Biochemist: The target is a TF-B3 domain-containing protein from Glycine subgen. Soja: MPPLEQQTCGRPVPRLTTRKYVWTTEVTQSMLGASYPLVLPTSVGPYVHACAQHMTILRKHAPALQWNVIVNGEKYITRPWYQFLVDSDFIHGDEISFYFRSYDKVWEMVIRRQKDWEDTDSD

The starting design is a 67-residue minibinder: SPSLDELFAEVFRLSNTARQRRLHKRYQQLQAMRAAGPLSEEEQIEAEEEDGETRAILLEFLAELAQ

Computed backbone of the complex, before any changes:
């Protein structure tokens, strides 16, 4: 019988998922001004293939996103990218990091707001 | 493979952008947390994930600077 996962008697609880960093996008002023596609770096290709060009993206404290990747020479997220930026109140300088879980082919998103950076870097 | 300290040194020798300084501050905060005491297993896993992200971003910076 496995130990109770919630027990803290000196045995750490294993993470339910492991994730690998894939890429970071910085939000630019031009992205906020018009509905441009997000071009994915070439290094993302194997992960897009692994998820069959459909990204289920988990977010902290928000419903998951469901994005389809369009492949035409390069790889793009089109219409939902701009809508996501506007709906989530991003500003120029915010960063979004994407992680991939190979176990279940699900993505995780980590958002780092420029406002938090400015407070940290003021020293 | 180079250490994160070596990668930061190389990137900062070549440029000094706000993104580089932000990433470096984040790394320093993580190192301070490690120095403050032993991390739980969960904290150690998270720290290793952050190290992997930092490495990947530093390599991206170096690739951009080589152009």
């Amino acid at each position: 019988m496995p130990p109770l996962e919630q027990q803290t008697c000196g045995r750490p609880v294993p993470r339910l998922t492991t994730r690998k960093y894939v890429w970071t996008t910085e939000v630019t002023q031009s992205m906020l001004g018009a509905s441009y596609p997000l071009v994915l770096p070439t290094s993302v290709g194997p992960y897009v293939h692994a998820c069959a060009q459909h990204m289920t993206i988990l977010r902290k404290h928000a419903p998951a996103l469901q994005w389809n990747v369009i492949v035409n020479g390069e790889k793009y997220i089109t219409r939902p990218w701009y809508q996501f930026l506007v709906d989530s109140d991003f500003i120029h300088g915010d960063e979004i990091s994407f992680y991939f879980r190979s176990y279940d082919k699900v993505w995780e998103m980590v958002i780092r707001r420029q406002k938090d950076w400015e407070d940290t870097d003021s020293d | 493979s180079p250490s994160l300290d070596e990668l930061f040194a190389e990137v900062f020798r070549l440029s000094n952008t706000a993104r580089q300084r932000r990433l470096h501050k984040r790394y320093q905060q993580l190192q301070a947390m490690r120095a403050a005491g032993p991390l739980s297993e969960e904290e150690q896993i998270e720290a290793e994930e952050e190290d992997g992200e930092t490495r990947a971003i530093l390599l991206e910076f170096l690739a951009e600077l080589a152009q």

How does it sit?

Structural biologist: All structures and binding changes here are computed, not measured. On the binder's second helix, Arg19 forms salt bridges with target Glu26 and Glu95, Arg22 meets Glu95 and Trp117, Lys25 reaches Thr120, and Arg26 lies against Arg112. On its third helix, Glu49 pairs with the target's own Arg19, Ala56 rests on Tyr21, and Glu53 engages Tyr21, Ser97, Tyr99 and Arg112.

Biochemist: Tell me whether the binder mutations Arg19→Lys + Glu53→Tyr leave binding better or worse.

Structural biologist: Worse, by prediction, so the starting design stays. Tyrosine cannot replace Glu53's salt bridge to target Arg112, and lysine offers Glu26 and Glu95 fewer hydrogen-bond donors than arginine. Either could matter, but the variant has no reliable placement.

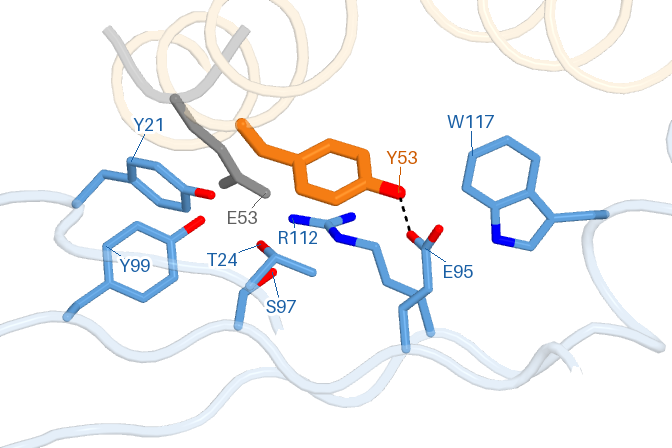
Glu53→Tyr, old side chain gray and new orange, with target residues including Tyr21, Tyr99 and Arg112 in blue. In every panel, a dashed line is a polar contact in that particular model; the text counts only contacts that most of the models share.

Biochemist: What happens to affinity with Pro2→Met + Gln29→Lys?

Structural biologist: Predicted affinity rises sharply, and this becomes the working design. Gln29, on the second helix, only grazes target Thr120, whereas lysine lies against Trp117, a plausible pairing of cation and aromatic ring. Binder Arg22 also gains contact with target Gly93, and Glu49 with Tyr99. Loop position 2 has no stable contact either way, though neither mutation is tested alone.

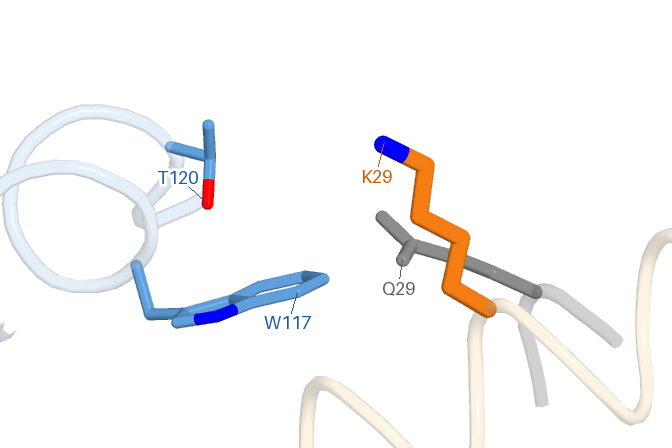
Gln29→Lys with target Trp117 and Thr120.

Biochemist: Does Glu49→Gln strengthen or weaken the complex?

Structural biologist: It greatly weakens the modelled complex. Glu49 touches target Arg19 and Tyr99, and glutamine keeps its shape without the charge that pairs with the arginine. This design may depend on that attraction, though the variant's position is uncertain.

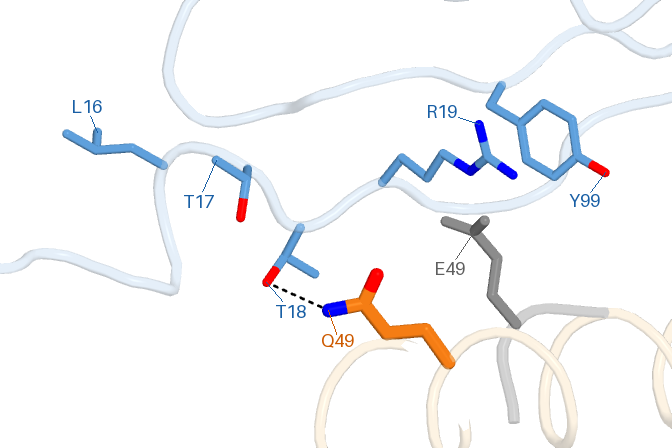
Glu49→Gln with target Leu16, Arg19 and Tyr99.

Biochemist: Is binding lower or higher after Arg26→Gln + Glu49→Arg?

Structural biologist: Much lower, as computed, with no dependable arrangement. Binder Arg26 normally contacts target Arg112 and Trp117, while an arginine at 49 could repel target Arg19. Both mutations may contribute.

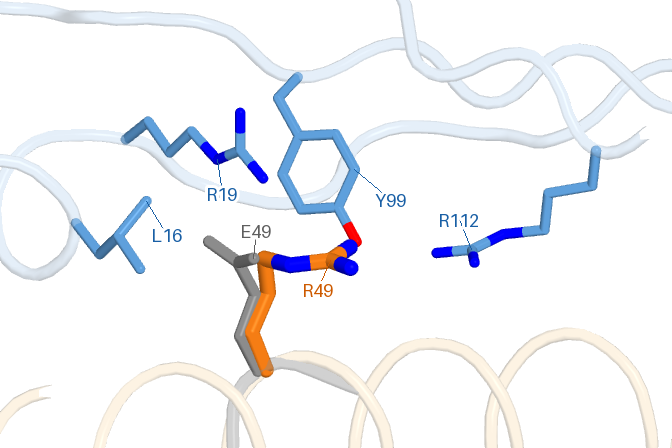
Glu49→Arg overlaid on the earlier pose, with target Arg19, Tyr99 and Arg112.

Biochemist: Do Lys25→Ala + Ala56→Leu leave binding better or worse than the working design?

Structural biologist: Far worse in the prediction. Alanine cannot keep Lys25's current salt bridge to target Asp121, and leucine might crowd target Tyr21 where Ala56 fits. Without a trustworthy structure, both explanations are tentative.

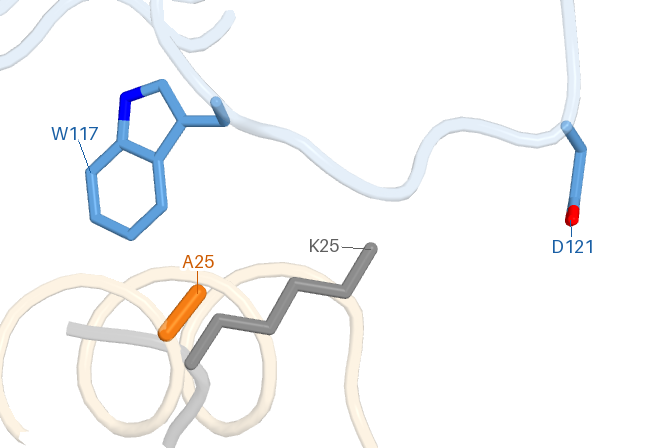
Lys25→Ala with target Trp117 and Asp121.

Biochemist: What happens to affinity when Arg22→Ser is introduced?

Structural biologist: Expected affinity falls steeply, and the docking becomes unclear. In the working design, Arg22 forms salt bridges with target Glu26 and Glu118, hydrogen-bonds to the Gly93 backbone and touches Gln114. Serine presumably lacks the reach and charge to substitute.

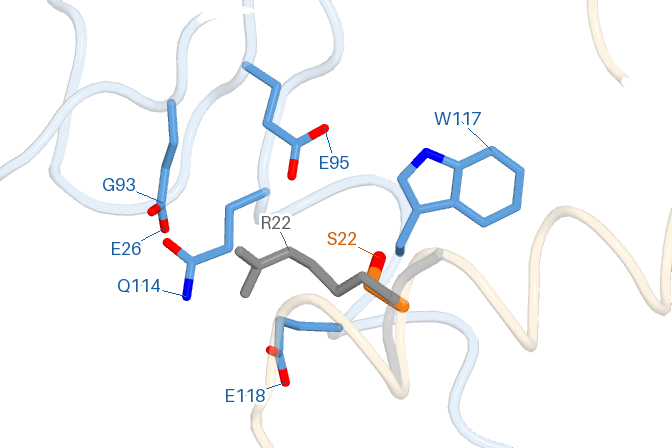
Arg22→Ser overlaid on the earlier pose, with target Glu26, Gly93 and Glu118.

Biochemist: Do Arg19→Met + Lys25→Tyr strengthen or weaken the complex?

Structural biologist: They are predicted to weaken it greatly. Binder Arg19 pairs with target Glu95, and Lys25 with Asp121. Two neutral replacements probably suit this acidic surface poorly, although their own contacts cannot be assigned.

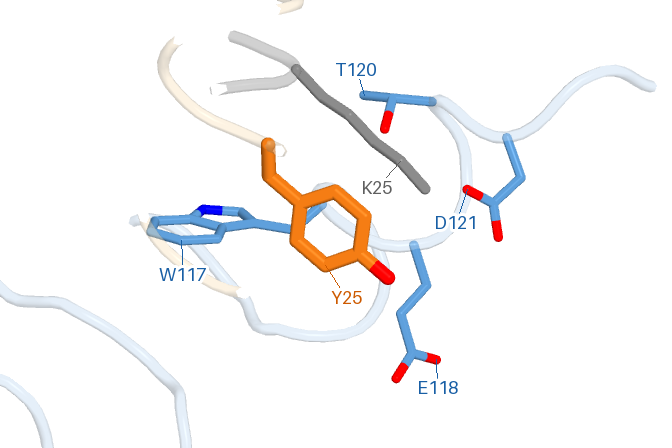
Lys25→Tyr with target Trp117, Glu118 and Asp121.

Biochemist: Is binding lower or higher after Arg22→Ser + Glu49→Asp?

Structural biologist: Computed binding is much lower, and the binder shifts. Asp49 keeps the salt bridge to target Arg19 and adds a backbone hydrogen bond with Tyr99, but Ser22 holds nothing consistently. New salt bridges from binder Arg26 to target Glu95 and from Glu50 to Arg112 apparently cannot compensate, consistent with the result for serine alone.

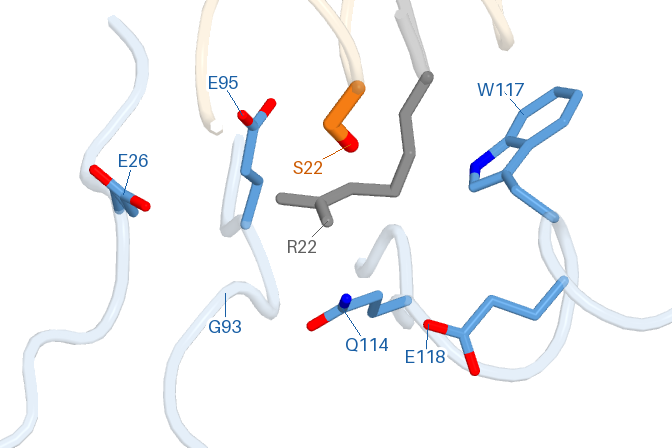
Arg22→Ser with target Glu26, Gly93, Gln114 and Glu118.

Biochemist: Tell me whether Glu53→Lys + Ala56→Val leave binding better or worse.

Structural biologist: Far worse, as modelled. Both positions still touch target Tyr21, and Lys53 hydrogen-bonds to Ser97, but it loses the bond to Tyr99 and puts positive charge beside Arg112. That reversal is a likely cause, though not isolated. Binder Arg19 also loses its bridge to target Glu95 and Arg22 its hold on Gly93, while binder Arg26 and Glu50 gain bridges.

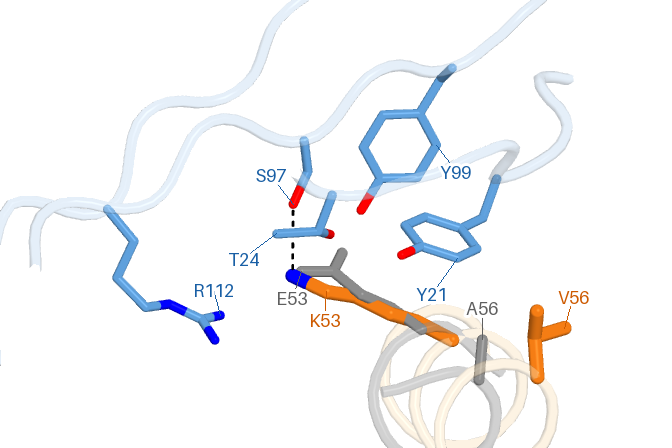
Glu53→Lys + Ala56→Val with target Tyr21, Ser97, Tyr99 and Arg112.

Biochemist: What happens to affinity with Arg26→Gln alone?

Structural biologist: Predicted affinity drops sharply, leaving no convincing pose. Removing a positive charge beside target Arg112 might look helpful, but binder Arg26 also lies against that residue and Trp117. Its packing may outweigh the repulsion.

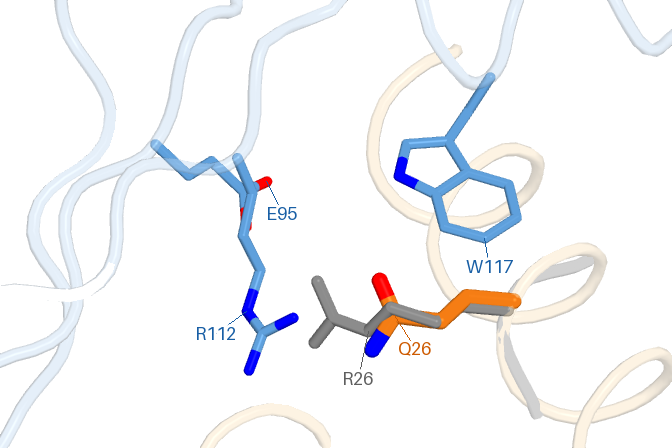
Arg26→Gln overlaid on the earlier pose, with target Glu95, Arg112 and Trp117.

Biochemist: Do Glu49→Asp + Glu53→Arg strengthen or weaken the complex?

Structural biologist: They weaken the predicted complex severely, and its geometry is unresolved. Aspartate shortens the acid facing target Arg19, while arginine replaces the partner of target Arg112 with a like charge. That again suggests position 53 should stay acidic.

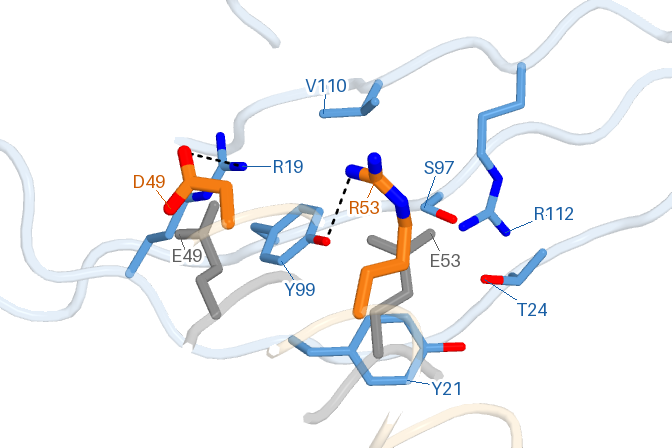
Glu49→Asp + Glu53→Arg with target Arg19, Tyr99 and Arg112.

Biochemist: Is binding lower or higher after Glu64→Lys?

Structural biologist: Higher, by prediction, so Lys64 joins the working design. Neither side chain at this third-helix position makes lasting target contact. Binder Lys25 trades its bridge to target Asp121 for contact with Trp117 and a hydrogen bond to the Glu118 backbone, and binder Arg22 settles against Glu118. The contacts don't explain how position 64 brings this about.

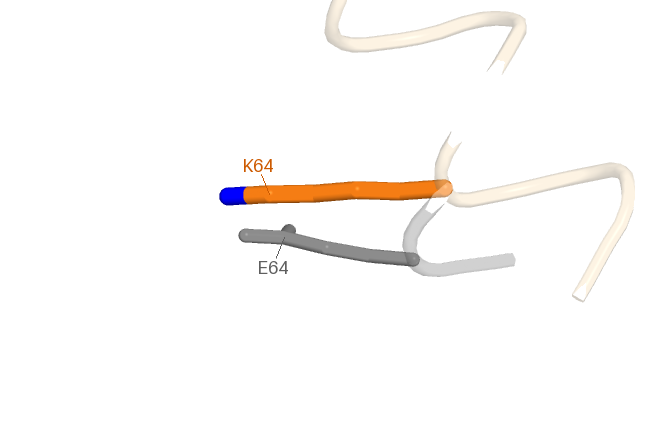
Glu64→Lys, with no target residue near enough to draw.

Biochemist: Do Glu49→Gln + Gly52→Val leave binding better or worse?

Structural biologist: Better in the prediction, and both carry forward. Gln49 still touches target Arg19 and Tyr99, without the salt bridge. Gly52 has no regular partner, whereas valine rests on target Tyr21. Elsewhere, binder Arg22 loses a bridge to target Glu95, and Ile45 leaves Leu16. The new hydrophobic contact may offset the charge loss that was costly earlier, but Lys64 is now present too, so valine cannot take sole credit.

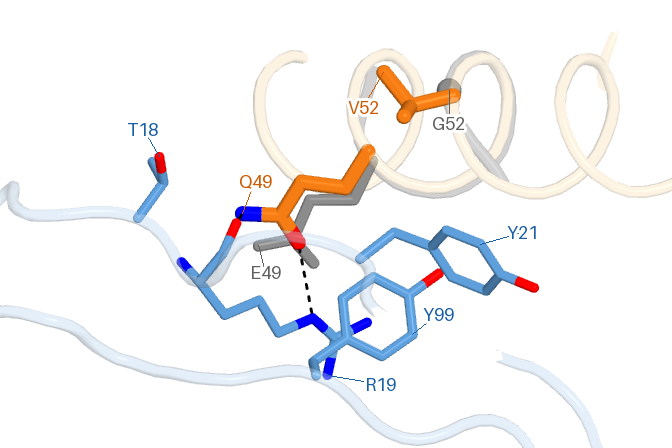
Glu49→Gln + Gly52→Val with target Arg19, Tyr21 and Tyr99.

Biochemist: What happens to affinity with Arg22→Thr + Ile57→Leu?

Structural biologist: Computed affinity falls a long way, with no credible placement. Threonine is probably too short for Arg22's contacts with target Gly93, Gln114, Trp117 and Glu118. Leucine may also disturb the fit of third-helix Ile57 against target Thr24.

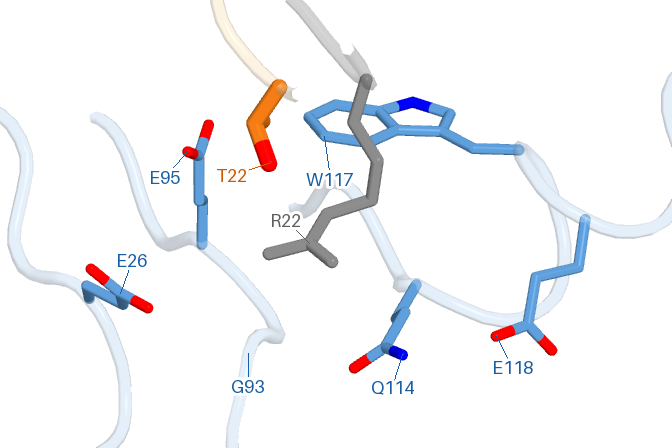
Arg22→Thr with target Gly93, Gln114, Trp117 and Glu118.

Biochemist: Do Ser15→Ala + Leu59→Glu strengthen or weaken the complex?

Structural biologist: Neither; predicted binding is about equal, and the working design stays. Loop position 15 and third-helix position 59 lack persistent target contacts before and after. Binder Ile45, Glu46 and Gln49 pick up contacts around target Leu16 and Thr17, without evident benefit.

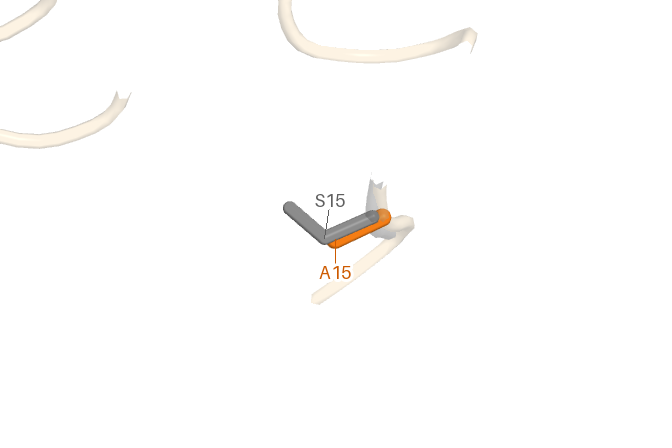
Ser15→Ala, with no target residue near enough to draw.

Biochemist: Is binding lower or higher after Arg19→Tyr + Glu50→Asp?

Structural biologist: Much lower, as modelled. Tyr19 still touches target Glu26 and Glu95, but a hydrogen bond replaces the salt bridge to Glu95. Asp50, on the third helix, keeps the bridge to target Arg112. Binder Arg26 gains a bridge to Glu95, yet Lys25 and Lys29 leave target Trp117, and Lys25 loses its bond to Glu118. The cost may therefore be spread along the second helix.

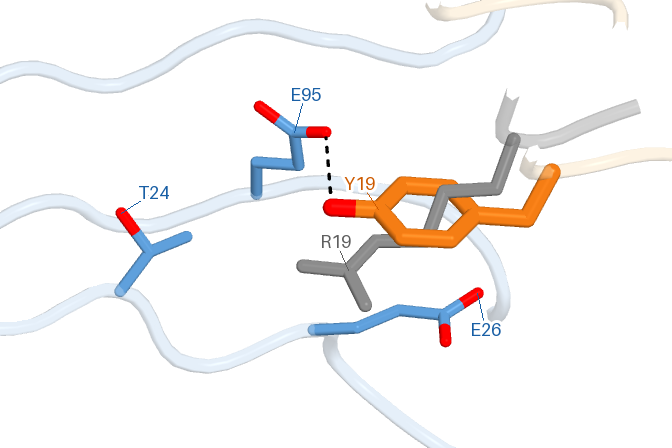
Arg19→Tyr with target Thr24, Glu26 and Glu95.

Biochemist: Which design comes out best overall?

Structural biologist: The one carrying Pro2→Met + Gln29→Lys + Glu49→Gln + Gly52→Val + Glu64→Lys, which has a confidently modelled interface and is predicted to bind far better than the start: SMSLDELFAEVFRLSNTARQRRLHKRYQKLQAMRAAGPLSEEEQIEAEQEDVETRAILLEFLAKLAQ

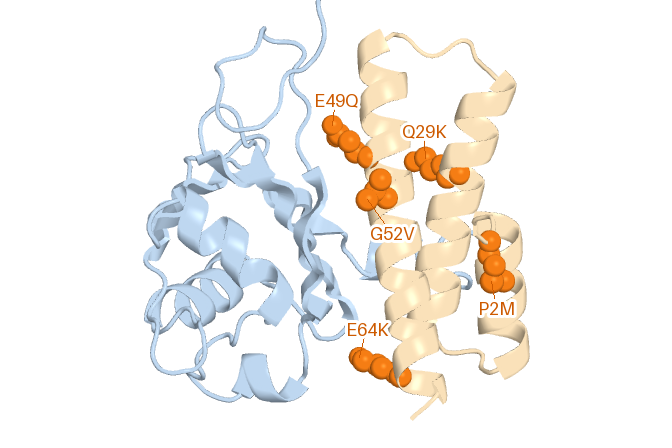
The final complex, target pale blue and binder pale orange, with side chains that differ from the start as orange spheres.

Biochemist: What does this target want from a binder?

Structural biologist: The predictions favor long, positive side chains on the second helix, facing target Glu26, Glu95, Trp117, Glu118 and Asp119. Binder Arg22 and Arg26 have the clearest support, since replacing either alone is very costly. Evidence for binder Arg19, Lys25 and Lys29 comes from paired mutations, and Arg21's bridge to target Asp119 is untested.

On the third helix, they favor acidic Glu50 and Glu53 opposite target Arg112, with Glu53 also hydrogen-bonding to Ser97 and Tyr99. Compact nonpolar Val52 and Ala56 cover target Tyr21, and Ile57 meets Thr24. Neutral glutamine at binder position 49 is favored only in the design that also has Val52 and Lys64.

The predictions argue against shortening binder Arg22, neutralizing the second helix's basic face, or putting positive charge at 49 or 53, opposite the target's arginines. They also caution against judging by salt bridges alone, since variants can gain new ones and still fare far worse.